# Mutating a nanobody against 5-hydroxyisourate hydrolase

Target, 5-hydroxyisourate hydrolase: MGRLTTHVLDTTHGLPGAEIKVELYKVNEDSTEKLATVLTNSDGRTDAPILAGNNFLPGKYQLVFYVADYYKSKGVELDGVPFLDDVVIRFGLDDPDAHYHVPLLVSPYSFSTYRGS

Starting nanobody, numbered sequentially along the chain: QVQLQESGGGLVQAGGSLRLSCAASGNISRLLYMGWYRQAPGKEREFVASIFWNGNTNYADSVKGRFTISRDNAKNTVYLQMNSLKPEDTAVYYCAVAPEPESYDEQLRLYWGQGTQVTVSS

A model of the two together, with the target as the first chain:
Amino acid sequence: MGRLTTHVLDTTHGLPGAEIKVELYKVNEDSTEKLATVLTNSDGRTDAPILAGNNFLPGKYQLVFYVADYYKSKGVELDGVPFLDDVVIRFGLDDPDAHYHVPLLVSPYSFSTYRGS
Amino acid sequence: QVQLQESGGGLVQAGGSLRLSCAASGNISRLLYMGWYRQAPGKEREFVASIFWNGNTNYADSVKGRFTISRDNAKNTVYLQMNSLKPEDTAVYYCAVAPEPESYDEQLRLYWGQGTQVTVSS
């Protein structure tokens, strides 16, 4: 059974990105549909897959990580309009039986992602 | 388990240079992230520089143009070339690495070195 998971590493502090709001959207031709809202846990993961089961279908999706709010909550001084505000990763799910792991390594001014296993 | 060994710290006069090295060992997968952090007495640990496995680098504003991070993937080693050192750069420098997890159940996390002292005298 396929599933979608994530993992956030706060590279500024060298700690798991805990208690970060993450939203999942299905991306359609002219719209997006919110499918889930989760918080990362103390390990920077979610307690359950963000998407799994019968709803894990091929298509275009995006994850939205509320990074600026996270760094503000940690006491980081950001610009008036933060350089990274929400971090959006748009990606495709093709194989409904595969595990898609989409982690985020993030700081206030950069991020990296990759398809994990 | 990942083990890290920093080297290259020491005492240097302002304006001088040092090169830090950090070798990662153990049964480790590809190192996705390698970075340097520093902590001065009485202060919180702060980010200095990082390099991803694809070669992308990031630097704290306070060190841009003076410090250069690089990595040798064959040796699982990260370097920090520190030029034009200032007394404000005095700190214990720590390397940290994030190995690629082998499965989704494994923690994406940093492993930390023991630190190497850098002291810049005026």

All structures and binding changes here are computed by a structure prediction model, not measured.

Mutant 1. What happens when the starting nanobody takes Y59R in CDR2 plus E100D and S103T in CDR3? Result: predicted binding is reduced. D100 stays against target Y114 and adds a hydrogen bond to it, but binder Q107 loses its bond to target H7. Binder position 59 has no stable contact either way, and 103 still only grazes target S117. The lost bond may matter, though no single mutation can be blamed.

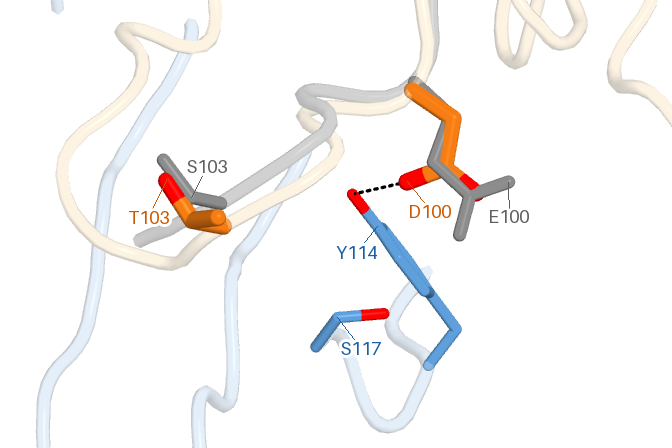
E100D and S103T near target Y114 and S117, with old side chains gray, new ones orange and target residues blue. These views use one predicted model apiece and draw its polar contacts as dashes; the text goes by what most predictions agree on, which may be fewer bonds.

Mutant 2. How do S103N and L108P, both in CDR3, fare? Result: a large predicted loss. Binder L108 lay against target H7, L9 and L105, with a backbone hydrogen bond to H7. The mutant cannot be placed reliably, so its contacts are unknown. Proline restricts the backbone and lacks an amide hydrogen, making it a likelier culprit than the peripheral S103N.

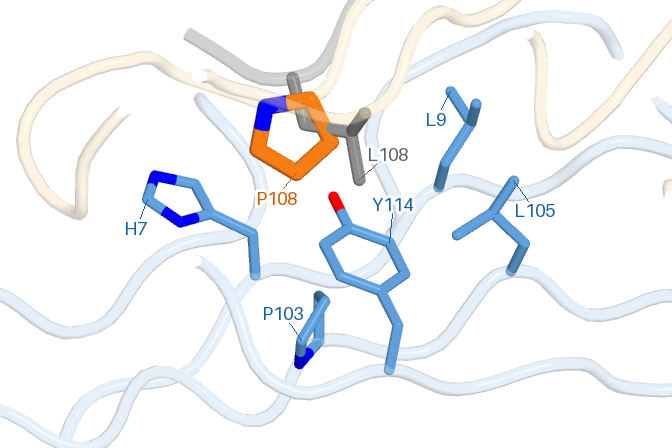
L108P with target H7, L9, P103, L105 and Y114.

Mutant 3. What if S103N is paired with Q107Y? Result: the pair is inferior to the running best by the score. Binder Q107 hydrogen-bonded to target H7, R45 and the backbone of D43. A bulky ring may fit that polar site poorly, but the modelled complex is too uncertain to tell.

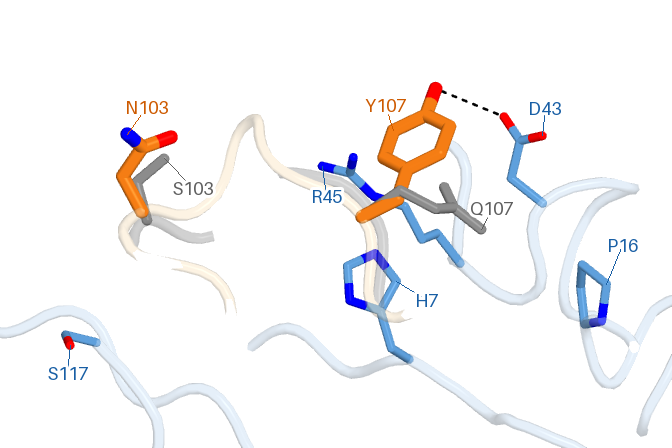
Q107Y and S103N with target H7, D43, R45 and S117.

Mutant 4. What do Y104F and L110I do to CDR3? Result: the mutant is predicted to bind much worse. Binder Y104 touched target H99 and bonded to R45 through its backbone, while binder L110 covered target L9 and G14. No dependable binding mode emerges, and the old contacts do not explain why such mild substitutions cost so much.

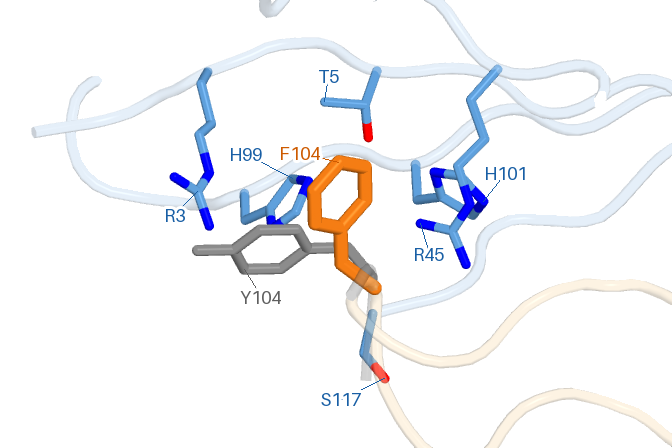
Y104F with target R3, R45, H99 and H101.

Mutant 5. How about F52Y in CDR2, together with Q107P and L110F? Result: predicted binding is essentially unchanged. Y52 keeps the ring's contacts with target L105 and S112. P107 gives up glutamine's hydrogen bonds, and binder E106 loses its backbone bond to target R45. F110, however, reaches beyond target L9 and G14 to D10, T11 and L15. The wider coverage may offset the lost bonds, but the running best remains the starting design.

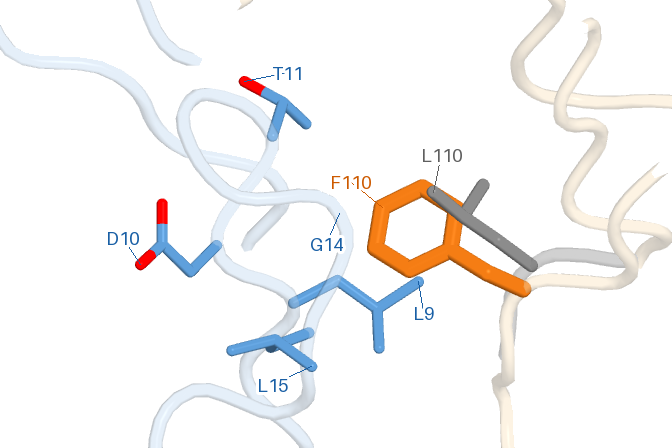
L110F with target L9, D10, T11, G14 and L15.

Mutant 6. What does Y104F do alongside D105G? Result: predicted binding is sharply reduced. Both binder positions made backbone hydrogen bonds to target R45, and the mutant's placement is uncertain. Glycine could loosen this stretch of loop, but Y104F appears in both this mutant and mutant 4, so either mutation could be responsible.

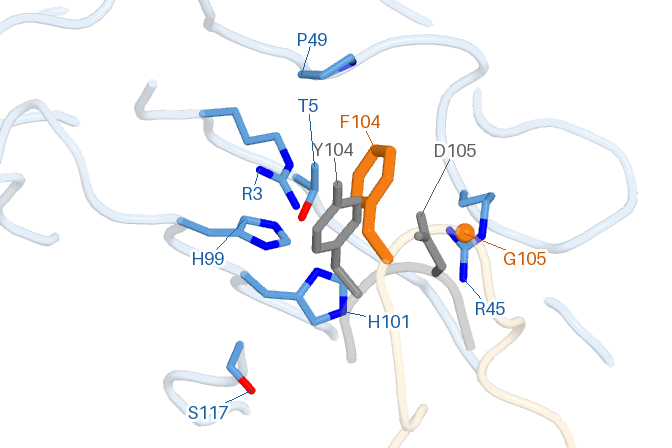
Y104F and D105G with target R3, R45, H99 and H101.

Mutant 7. Where does Y33L in CDR1, combined with Y104K and L108T, lead? Result: to a large predicted loss. Binder Y33 rested on target T11 and L105, sharing the latter with binder L108. Shrinking both may leave that nonpolar patch uncovered, while K104 could bring positive charge near target R45. With no trustworthy complex, these remain guesses.

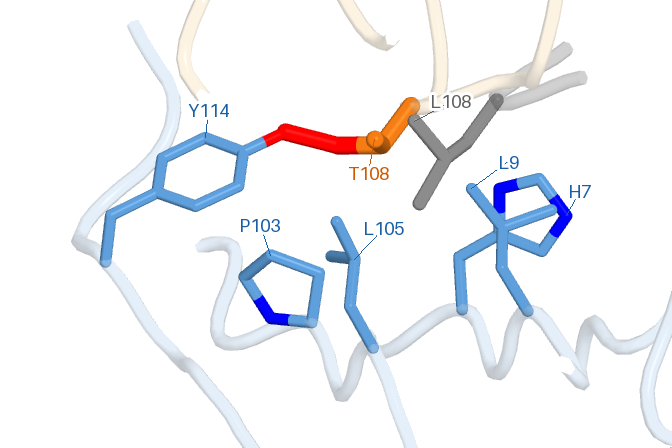
L108T with target H7, L9, P103, L105 and Y114.

Mutant 8. What is the effect of F52Q with the CDR3 mutations A98V and Y104Q? Result: the mutant is predicted to bind worse. V98 meets target L9 and L105, where alanine hardly reached L9. Q104 hydrogen-bonds to target H99, and binder P101 gains contact with target Y114. But Q52 loses the ring's hold on target L105 and only skims S112, and binder L110 slips off target L9. Those nonpolar losses plausibly outweigh the gains.

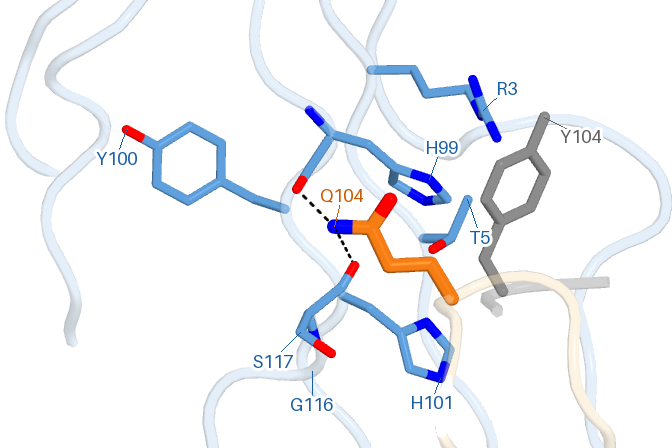
Y104Q with target R3, H99, H101 and S117.

Mutant 9. What does L108F do by itself? Result: a predicted loss. The new contacts cannot be read with confidence. Phenylalanine is still hydrophobic, which suggests that leucine's size and shape matter in the space by target H7, L9 and L105.

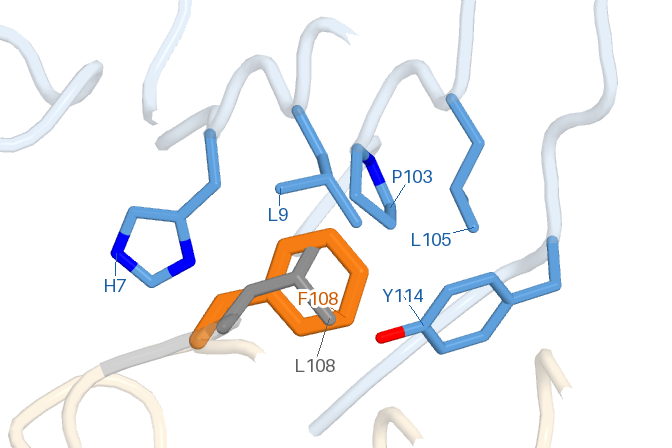
L108F with target H7, L9, P103, L105 and Y114.

Mutant 10. And Q107K alone? Result: it is inferior by the score. K107 forms a salt bridge with target D43 but abandons the hydrogen bonds to H7 and R45, and the binder's framework Y37 loses side-chain contact with target T11. One probably exposed charge pair seems insufficient compensation.

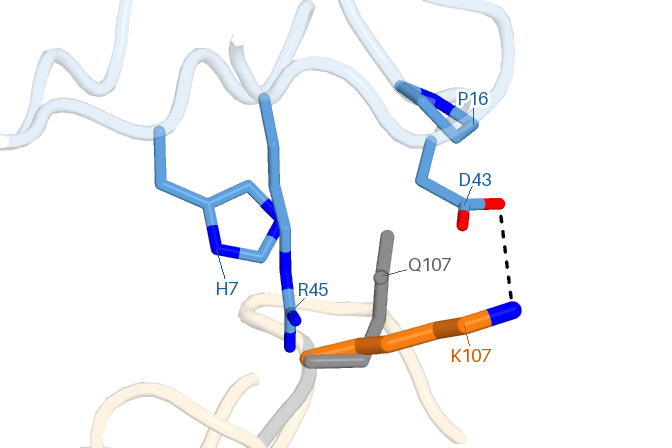
Q107K with target H7, D43 and R45.

Mutant 11. What comes of L32W in CDR1 plus F52Y and N58E in CDR2? Result: a predicted gain, making this the new running best. Binder L32 touched only target Y114, whereas W32 also spans P103, L105, S112 and T113 and hydrogen-bonds to S112. E58 bonds to target S107 as well as S110, and Y52 keeps its contacts. Binder P101 gains a backbone bond to target Y114, while binder Q107 loses its bonds to target H7 and D43. Tryptophan's broad face and glutamate's longer reach are plausible contributors, though neither is tested alone.

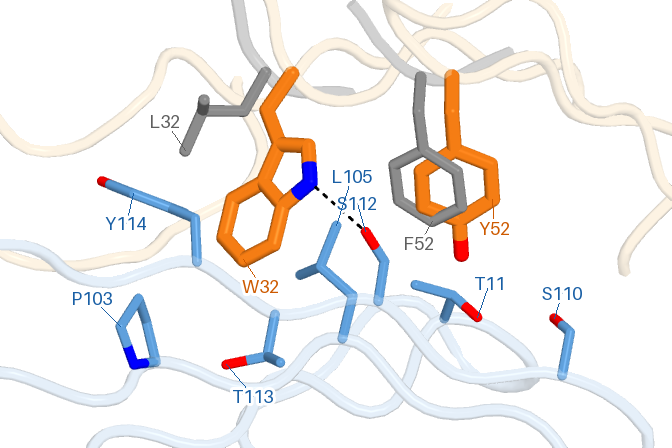
L32W and F52Y with target P103, L105, S112, T113 and Y114.

Mutant 12. With those three carried forward, how do L108Y and L110M fare? Result: predicted binding is greatly reduced. Y108 retains target H7 but loses L9 and L105, and M110 retains only target G14. Binder W32 also withdraws from target P103, S112 and T113. With both leucines off target L9, the nonpolar center of the interface appears weakened.

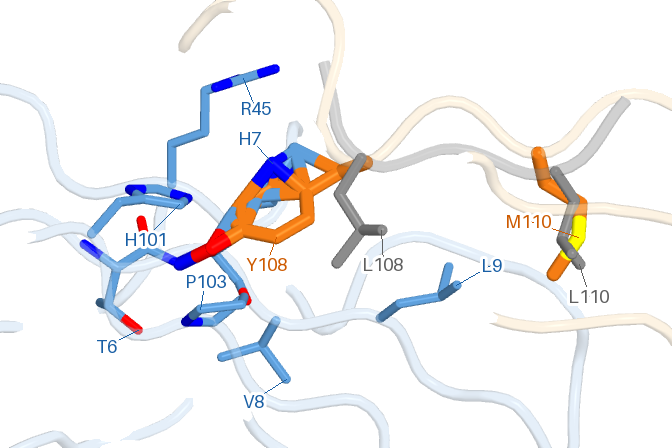
L108Y and L110M with target H7, L9, R45 and P103.

Mutant 13. What about A98D with L110F? Result: this pair is far inferior by the score, and its position on the target is unresolved. Binder A98 sat just within reach of target L9. Since mutant 5 accommodated F110, the likelier problem is an aspartate's charge beside that greasy side chain.

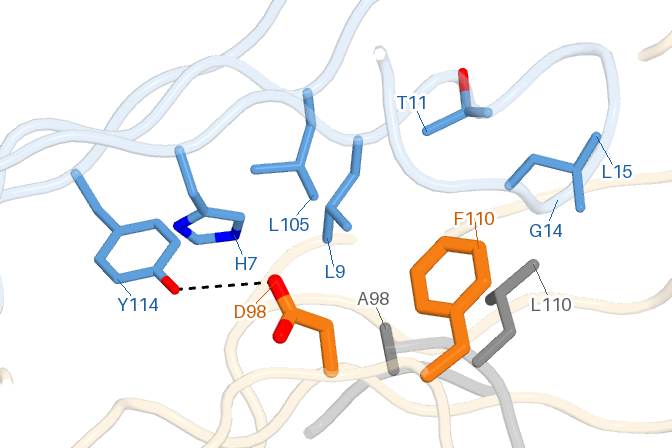
L110F and A98D with target L9, T11, G14, L15 and L105.

Mutant 14. What does Y104D do alone? Result: predicted binding is about the same, and the running best stands. In that design, binder Y104 contacts target R3, H99, H101 and S117, hydrogen-bonding to R3 and S117. D104 makes a salt bridge with target R3, touches T5 and H101, and keeps the backbone bond to R45. Charge pairing seems to substitute for the ring's coverage.

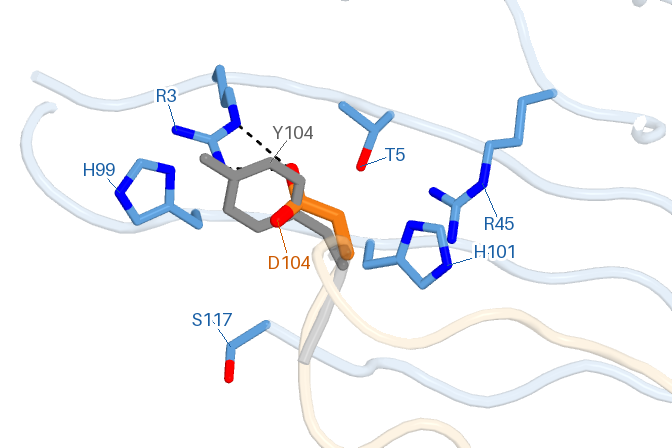
Y104D with target R3, T5, R45, H101 and S117.

Mutant 15. How does E100S compare? Result: it is predicted to bind worse. Serine still touches target Y114, while binder Y104 trades its hydrogen bond to target R3 for contact with T5. The cause is unclear, though mutant 1 also shortened this side chain and lost ground.

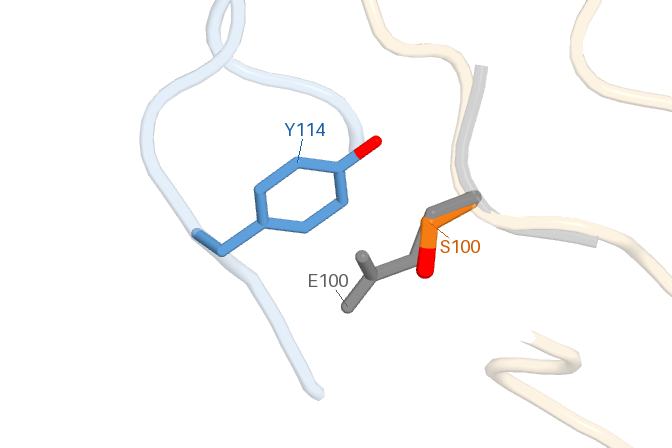
E100S with target Y114.

Mutant 16. What happens when P101E accompanies L110F? Result: predicted binding is improved, and both mutations join the running best. E101 keeps proline's backbone bond to target Y114 and adds hydrogen bonds to target H7 and H101 and a salt bridge with R45. F110 again covers target L9, D10, T11, G14 and L15. Binder E102 gains a backbone bond to target S117, although binder W32 loses some contacts. A carboxylate suits a cluster of histidines and arginine, but the credit cannot be divided between the mutations.

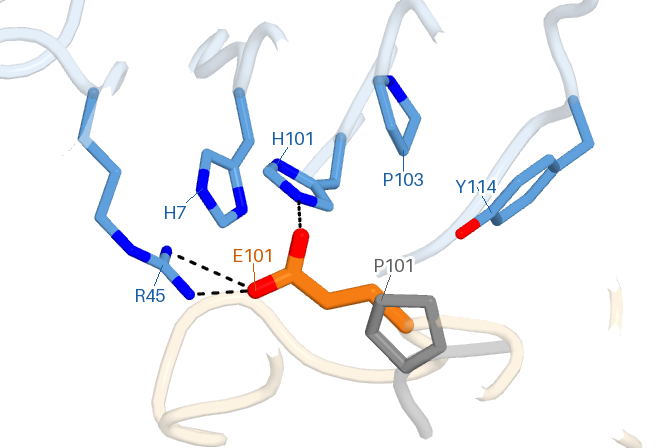
P101E with target H7, R45, H101, P103 and Y114.

Mutant 17. What does A98M do on that background? Result: a predicted gain, so it is kept. Alanine only brushed target L9 and L105, while methionine settles against L9. Binder Y104 and Q107 gain contact with target R45, though binder E106 loses its backbone bond there. A flexible, nonpolar side chain probably fills space that alanine left empty.

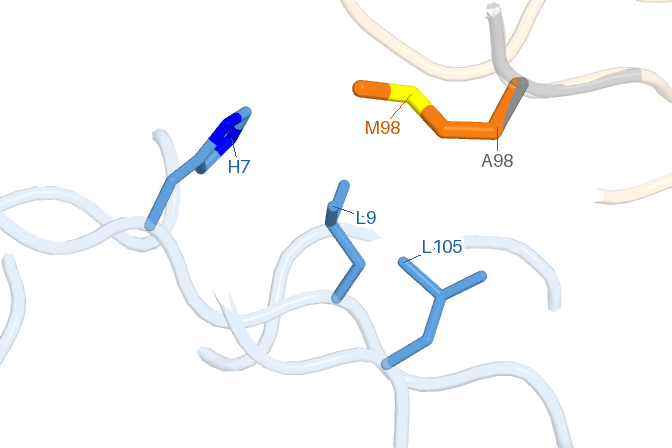
A98M with target H7, L9 and L105.

The best design overall is mutant 17, carrying L32W, F52Y, N58E, A98M, P101E and L110F. Its interface is modelled with confidence, and it is predicted to bind far better than the start.

Final nanobody: QVQLQESGGGLVQAGGSLRLSCAASGNISRLWYMGWYRQAPGKEREFVASIYWNGNTEYADSVKGRFTISRDNAKNTVYLQMNSLKPEDTAVYYCAVMPEEESYDEQLRFYWGQGTQVTVSS

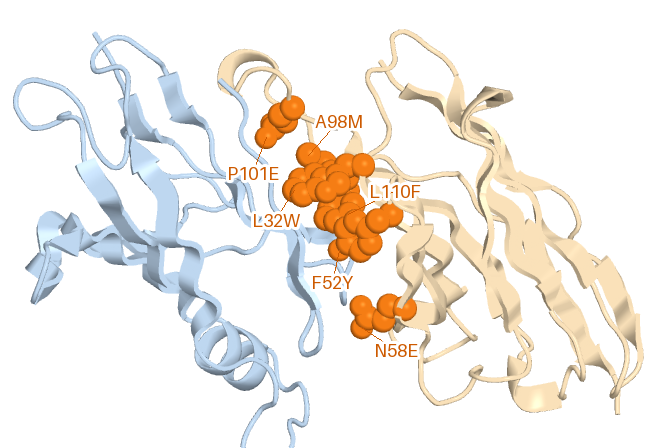
The final complex, with the target pale blue, the binder pale orange and side chains that differ from the start as orange spheres.

Against this target, the predictions favor nonpolar coverage of its L9 and L105 and their surroundings. In the final binder, W32 spans target P103 to L105 and S112 to Y114, with the rings of binder Y33 and Y52 also on target L105. Binder M98 and F110 cover target L9, with F110 extending to L15. Of the kept mutations, only A98M is shown to help on its own.

The polar sites appear to want acidic partners: binder E101 for target H7, R45 and H101, binder D105 for target R3, and binder E58 for target S107 and S110. At binder position 104, tyrosine and aspartate do about equally well.

The predictions also favor keeping binder L108, since every mutant replacing it loses ground, even though its main final contact is a backbone bond to target R45. They argue against serine at binder position 100 and lysine at 107 and, less directly, against a charge at 98 or removing the ring at 52.